# Mutations in a minibinder designed against a bacterial DUF1415 domain-containing protein

Target sequence: MSNYTVPEIIQQTKNWVERIVVGFNFCPFAKREVLRNSIRYLVSTSSSMEFVMLEFVEELKRMDADETIETTLIIYPKLFGDFEEYLDLVDMGQSFLQQLGYEGTYQLASFHPEYCFADVEQDDASNFTNRSPYPTLHLIREASIERALEHYDNPESIPDRNIAFAREKGKKVLQKILLDCYQL

Starting binder sequence: MKYEDMTEEELEKRVEELKEKYEVYATDEQGEEIGKIIDIIYERGELELLMKALEVFFKYHKRKKEQQ

Predicted starting complex, target first:
């Protein structure tokens, strides 16, 4: 069980967003949202899948009602520590977006402490583009993504650029920076 | 079918019917149906039924994945 409070978990996640996601430009969308203060941080205290799903539905409705929230990071400090279980959550969340009619309105991006891309070795530095302090779901407005990429010259090159950058930095450096994000 | 006009009891009966159908085979239409029902019972604040419907949606998702 995590010994950190909700505000501490949020701060650890903010450290990660600022130092890695924005700091290494892994997500151009994130930089804009930090500057606009439009990221909502939600720490889940749920202990069951049914409450996790309820929280997810509630967050979709909250974003519908409040356009100032461009994205929500749903943080799971107590659940989904196993990456396979986390992938089941991601699949469920995607299915939920489809079946509630949110395809085309919101996207879901995934972050996890042990994130591993398909067909990539677990110790490959490129995995650190998606390694976060806690299992995290990222709900993003499609419209906000479109705006962030409107003037981006070659958005399709972002994954390749991120892979190359992470490999140049190296696993040991990135791991230390990630671990330092927990320090308050 | 107008789910907005259904009572809580009628919606609960439909959720149970969908649960039984997912034991056999799940279709995209049935997933869309349970999603619409979840949206309505959420807006009505029918928490007990909402939790049941979310469990049924979980079964739908699991069945769909097995069918792939």
């Amino acid at each position: 069980m995590s010994n950190y409070t909700v505000p501490e978990i949020i701060q650890q996640t903010k450290n990660w967003v600022e130092r890695i996601v924005v700091g290494f430009n892994f997500c151009p969308f994130a930089k804009r949202e930090v500057l606009r203060n439009s990221i909502r941080y939600l720490v889940s205290t749920s202990s069951s899948m049914e409450f996790v799903m309820l929280e997810f539905v509630e967050e979709l409705k909250r974003m519908d009602a409040d356009e100032t929230i461009e994205t929500t990071l749903i943080i799971y400090p107590k659940l989904f520590g196993d990456f396979e279980e986390y992938l089941d959550l991601v699949d469920m969340g995607q299915s939920f977006l489809q079946q509630l009619g949110y395809e085309g309105t919101y996207q879901l991006a995934s972050f996890h402490p042990e994130y591993c891309f398909a067909d990539v070795e677990q110790d490959d530095a490129s995995n650190f583009t998606n390694r976060s302090p806690y299992p995290t779901l990222h709900l993003i407005r499609e419209a906000s993504i479109e705006r962030a990429l409107e003037h981006y010259d070659n958005p399709e090159s972002i994954p390749d650029r991120n892979i190359a950058f992470a490999r140049e930095k190296g696993k040991k450096v990135l791991q230390k920076i990630l671990l330092d994000c927990y320090q308050l | 079918m107008k789910y907005e006009d259904m009572t809580e009891e009628e919606l609960e009966k439909r959720v149970e019917e969908l649960k039984e159908k997912y034991e056999v085979y799940a279709t995209d239409e049935q997933g869309e149906e349970i999603g619409k029902i979840i949206d309505i019972i959420y807006e009505r604040g029918e928490l007990e039924l909402l939790m049941k419907a979310l469990e049924v949606f979980f079964k739908y998702h699991k069945r769909k994945k097995e069918q792939q």

The site on this bacterial DUF1415 domain-containing protein is mostly helical. One stretch of the target presents Met49, Glu50, Phe51, Met53, Leu54, Val57, Glu58 and Lys61, and another presents Asp91, Met92, Ser95, Phe96, Gln99 and Leu100. The 68-residue binder meets this surface with its second and third helices. No binding measurements enter this account; every structure and effect is predicted. Each mutant is made from the running best, initially the starting binder, and compared with it.

Mutant 1. Given Phe58 to Ile, in helix 3, the model expects greatly improved binding. The phenylalanine lies against target Met49, Met53 and Met92. Isoleucine keeps all three contacts and adds one with target Glu50. Methionines offer a pliable, nonpolar surface, and a compact branched side chain may settle among them more easily than a broad, rigid ring. Ile58 is carried forward.

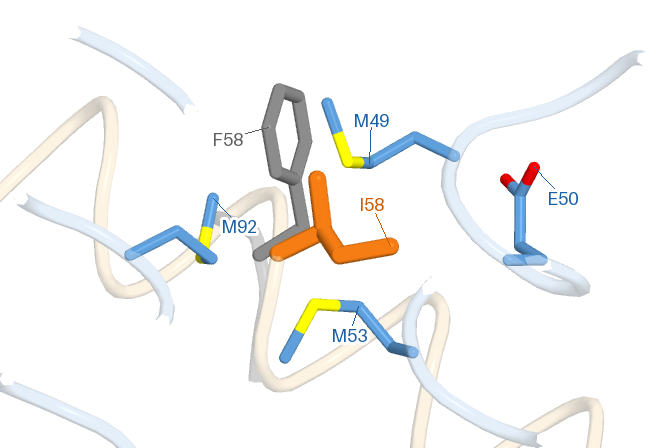
Binder Phe58 to Ile beside target Met49, Glu50, Met53 and Met92, with the old side chain gray, the new one orange and target residues blue. Only one of the repeated predictions is pictured each time, with dashes for its possible hydrogen bonds; the text goes by what most predictions agree on, which may be fewer bonds.

Mutant 2. When introduced into helix 2, Tyr42 to Lys is predicted to impair binding severely. The tyrosine rests on target Val57, Glu58 and Lys61. The mutant cannot be placed on the target with confidence, so the contacts of the lysine are unknown. Plausibly, a thin, flexible chain cannot cover the surface that the ring does, and its positive charge may be unwelcome near target Lys61. Tyr42 is retained.

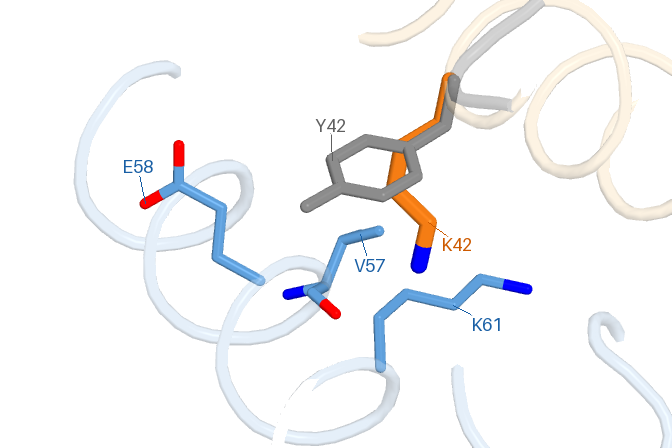
Binder Tyr42 to Lys, with the mutant laid onto the earlier design's pose, beside target Val57, Glu58 and Lys61.

Mutant 3. Leu54 to Met, in binder helix 3, is computed to be unfavorable for binding. The leucine packs against Met53, Leu54 and Phe96 of the target. Methionine preserves these contacts and also reaches target Glu50 and Val57, but binder Met51 loses its contact with target Leu54. The longer chain may disturb neighboring packing, and it has more flexibility to give up on binding. The running best is unchanged.

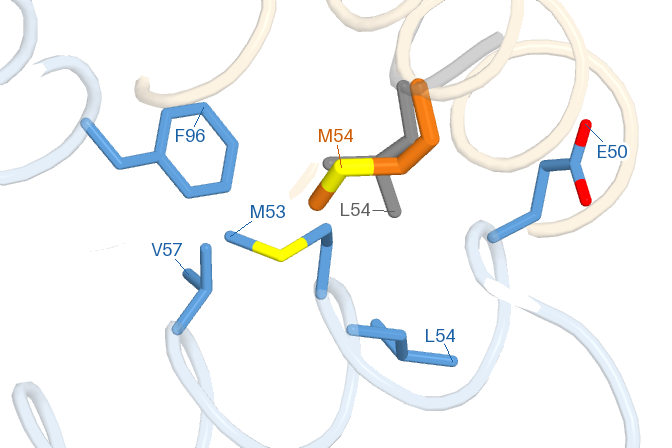
Binder Leu54 to Met among target Glu50, Met53, Leu54, Val57 and Phe96.

Mutant 4. Given Asp39 to Leu in helix 2 together with Leu47 to Arg in helix 3, the model expects improved binding. Position 39 gives up a salt bridge with target Lys61 and packs against target Leu100 instead. Position 47, previously without a stable contact, now lies against target Leu54, presumably through the nonpolar stem of the arginine. New nonpolar packing may outweigh an ion pair that competes with water, but the gain cannot be assigned to either mutation alone. Both are carried forward.

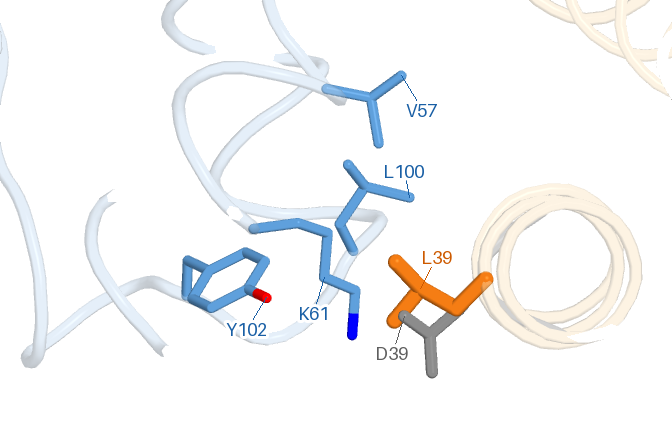
Binder Asp39 to Leu near target Val57, Lys61, Leu100 and Tyr102.

Mutant 5. When introduced into helix 3, Tyr60 to Trp improves predicted binding. Both rings pack against target Gln99, and the only other change is that binder Ile38 loses contact with target Leu100. The larger indole may cover the glutamine more fully, although the contacts alone do not explain the gain. Trp60 joins the running best.

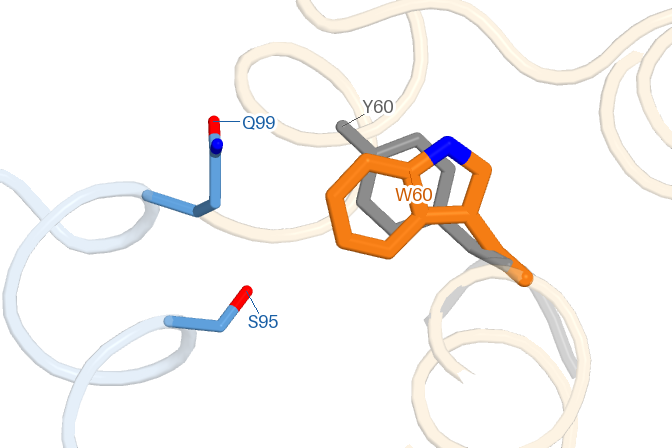
Binder Tyr60 to Trp beside target Ser95 and Gln99.

Mutant 6. His61 to Phe, in helix 3, has no appreciable effect on modelled binding. The histidine packs against target Asp91 and Met92 and forms a hydrogen bond with target Ser95. Phenylalanine touches all three but cannot make that bond. Nonpolar contact may make up for it, or the bond may contribute little. His61 stays.

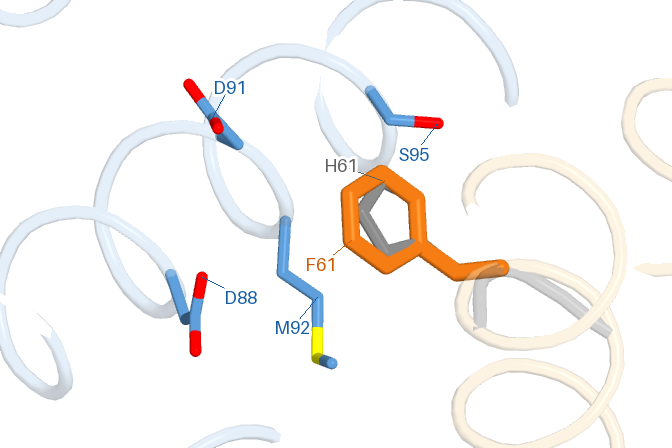
Binder His61 to Phe near target Asp88, Asp91, Met92 and Ser95.

Mutant 7. Given Leu39 to Phe, the model expects diminished binding. The leucine in helix 2 contacts only target Leu100, whereas the ring also reaches target Val57, Lys61 and Tyr102. Elsewhere, binder Ile38 gains contact with target Phe96, and binder Phe57 loses contact with target Ser95. These shifts suggest that the bulkier ring unsettles the fit of the helices, so touching more residues need not mean packing better. Leu39 is retained.

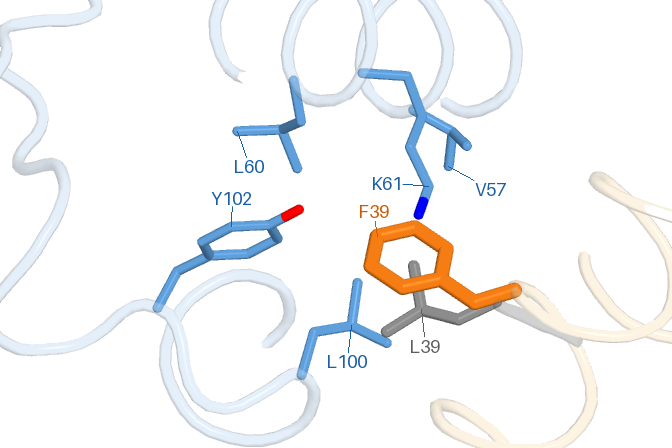
Binder Leu39 to Phe among target Val57, Leu60, Lys61, Leu100 and Tyr102.

Mutant 8. When introduced together into helix 2, Gly31 to Leu and Glu32 to Lys are predicted to impair binding severely. The glycine only grazes target Gln99, while the backbone of Glu32 forms a hydrogen bond with it. In the mutant, Leu31 packs against Gln99, Lys32 merely brushes it, and binder Trp60 loses contact with it. New contacts of binder Ile38 with target Phe96 and binder His61 with target Ser95 do not compensate. The leucine may crowd the glutamine away from its partners, but the two mutations are not separated. Neither is kept.

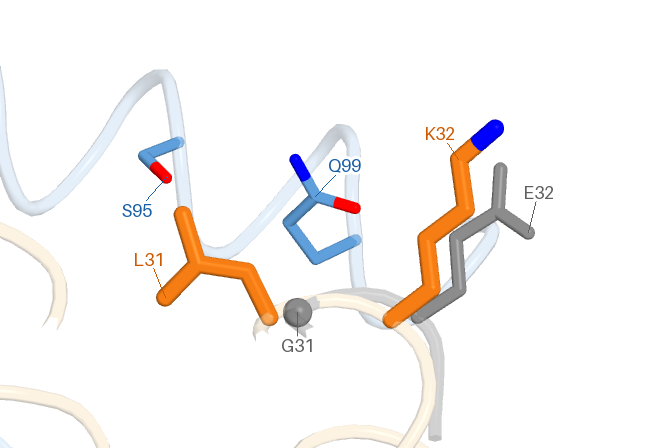
Binder Gly31 to Leu and Glu32 to Lys near target Ser95 and Gln99.

Mutant 9. Gly31 to Arg in helix 2, combined with Leu50 to Ala in helix 3, is computed to be strongly unfavorable for binding. Arg31 packs against target Gln99, and binder Trp60 again loses that contact. Ala50 scarcely reaches target Leu54, against which the leucine packs. Binder Ile38, Tyr42 and Glu43 gain packing with target Phe96, Leu54 and Lys61, respectively. The resemblance to mutant 8 suggests that a large side chain at position 31 interferes around Gln99, although the lost packing at position 50 could also be responsible. Both mutations are discarded.

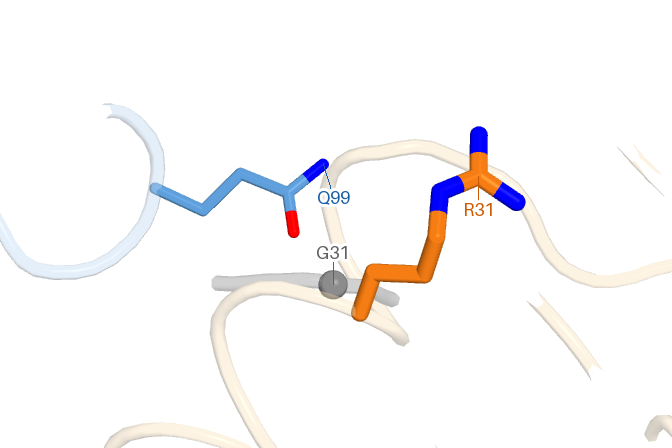
Binder Gly31 to Arg beside target Gln99.

Mutant 10. Given Arg63 to Lys, in helix 3, the model expects essentially unaltered binding. Neither side chain makes a lasting contact with the target, and the positive charge is conserved. Binder Ile38 gains contact with target Phe96, without evident benefit. Arg63 stays.

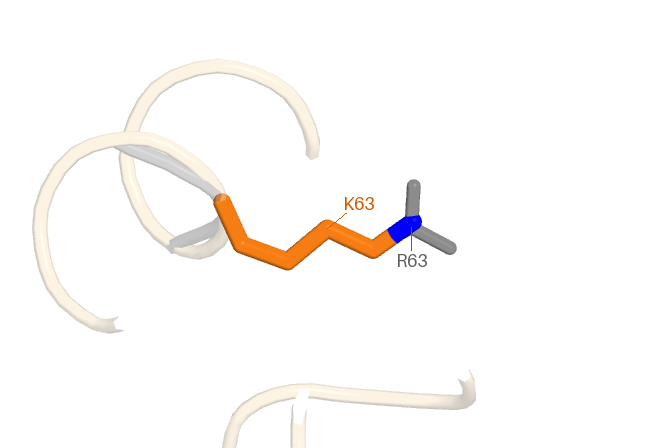
Binder Arg63 to Lys, with no target residue close enough to be drawn.

Mutant 11. When introduced into helix 2, Glu43 to Asp has little effect on predicted binding. Both acids form a salt bridge with target Lys61. The long, flexible lysine can probably accommodate a partner that is shorter by one methylene group. Glu43 is retained.

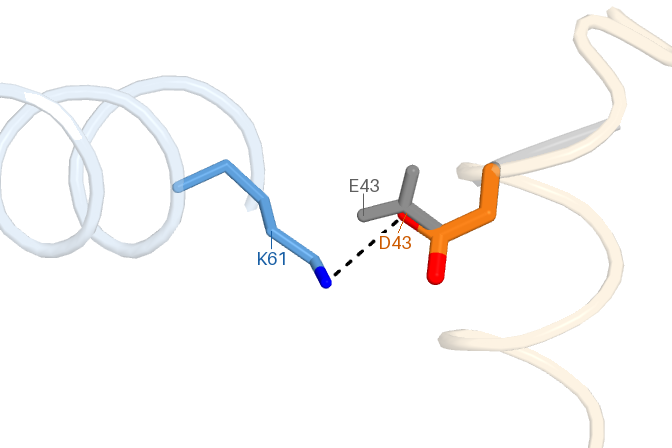
Binder Glu43 to Asp beside target Lys61.

Mutant 12. Glu55 to Arg, in helix 3, is roughly neutral for modelled binding. The glutamate sits close to target Glu50, which carries the same charge. Arginine removes this pairing and packs against Glu50, though without a salt bridge. The original repulsion may be weak, perhaps because water screens it. The running best is unchanged.

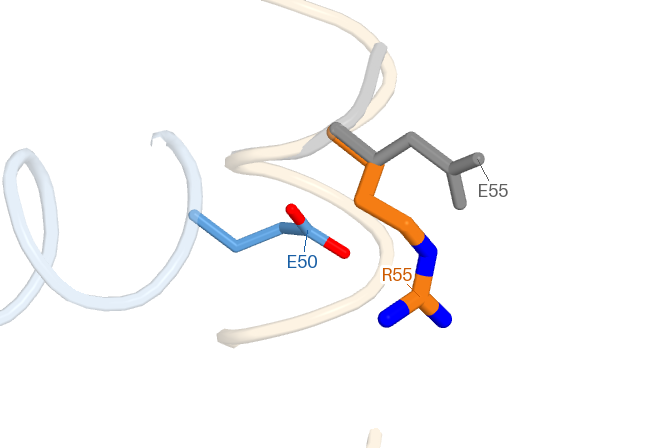
Binder Glu55 to Arg beside target Glu50.

Mutant 13. Given Leu50 to Ile, in helix 3, the model expects about the same binding. Both isomers pack against target Leu54. Binder Tyr42 also gains contact with that leucine, and binder His61 packs against target Ser95. Either branching pattern appears to supply enough nonpolar surface here. Leu50 stays.

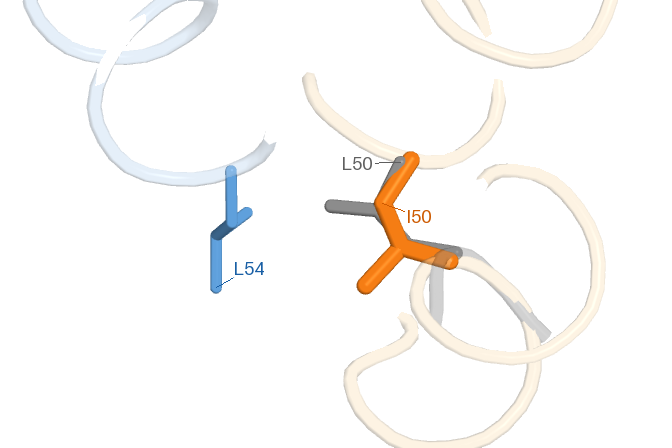
Binder Leu50 to Ile beside target Leu54.

Mutant 14. When introduced together, Asp28 to Arg in helix 2 and Glu55 to Asp in helix 3 leave predicted binding much as it was. Asp28 only skims target Gln99, and the arginine is similarly marginal against target Gln98 and Gln99. Asp55, like the glutamate, places a negative charge near target Glu50. Neither mutation appears to alter a substantial interaction, though opposing effects cannot be excluded. Neither is carried forward.

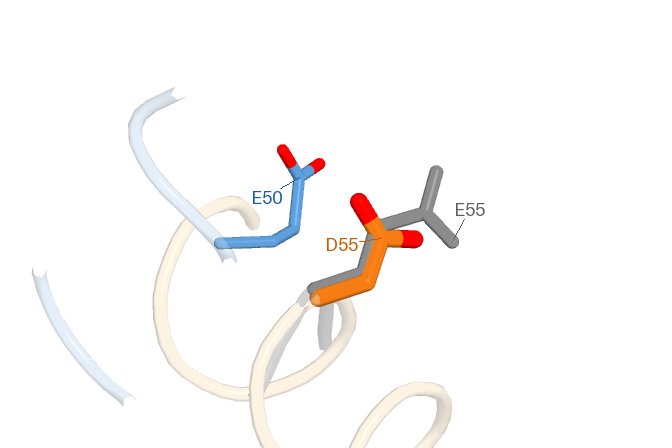
Binder Glu55 to Asp beside target Glu50.

Mutant 15. Leu54 to Ile, in binder helix 3, has no clear effect on computed binding. Isoleucine keeps the contacts with target Met53 and Leu54 and exchanges target Phe96 for Glu50. Binder Ile38 now packs against target Phe96 and Leu100, which may offset the loss. Together with mutant 3, this suggests that a compact branched chain suits the position better than a long one. The binder keeps Leu54.

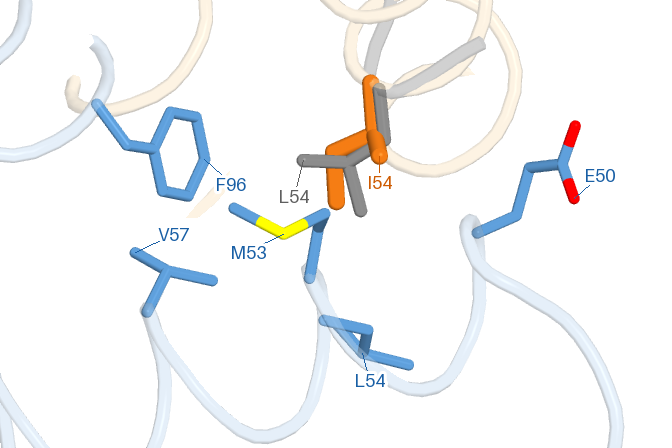
Binder Leu54 to Ile among target Glu50, Met53, Leu54, Val57 and Phe96.

The best design overall is mutant 5, which carries Asp39 to Leu, Leu47 to Arg, Phe58 to Ile and Tyr60 to Trp. It has a confidently modelled interface and is predicted to bind far better than the starting binder.

Final binder sequence: MKYEDMTEEELEKRVEELKEKYEVYATDEQGEEIGKIILIIYERGERELLMKALEVFIKWHKRKKEQQ

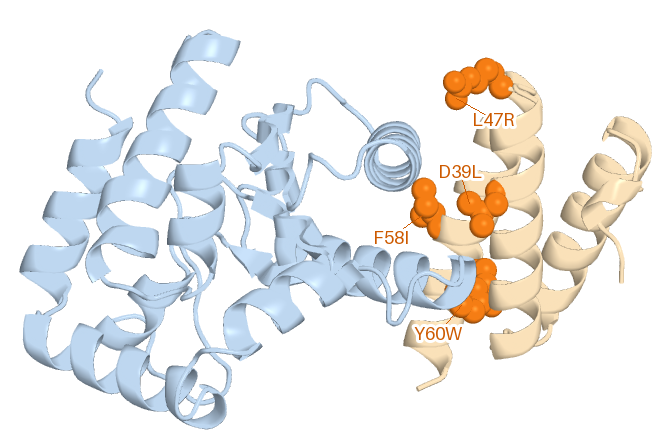
The whole final complex, with the target pale blue, the binder pale orange and the side chains that differ from the start as orange spheres.

For this target, the predictions favor a nonpolar center built from branched side chains of moderate size. These are Ile at binder position 58 against the target's methionines, and Leu or Ile at binder positions 50 and 54 against target Leu54. Binder Met51 and Phe57 extend this center but are not varied. Leu39, against target Leu100, is favored in combination with Arg47, whose own contact is not a steady feature of the final interface.

At the flanks, the predictions favor Tyr42 across target Val57, Glu58 and Lys61. They also favor Trp60 against target Gln99, with Gly31 and the backbone hydrogen bond of Glu32 left intact. There is latitude elsewhere in the binder: either acid at 43, either charge at 55, His or Phe at 61, and Arg or Lys at 63. The models argue against Phe at 39 or 58, Lys at 42 and Met at 54. They probably also disfavor a large side chain at 31, although that is tested only alongside other mutations.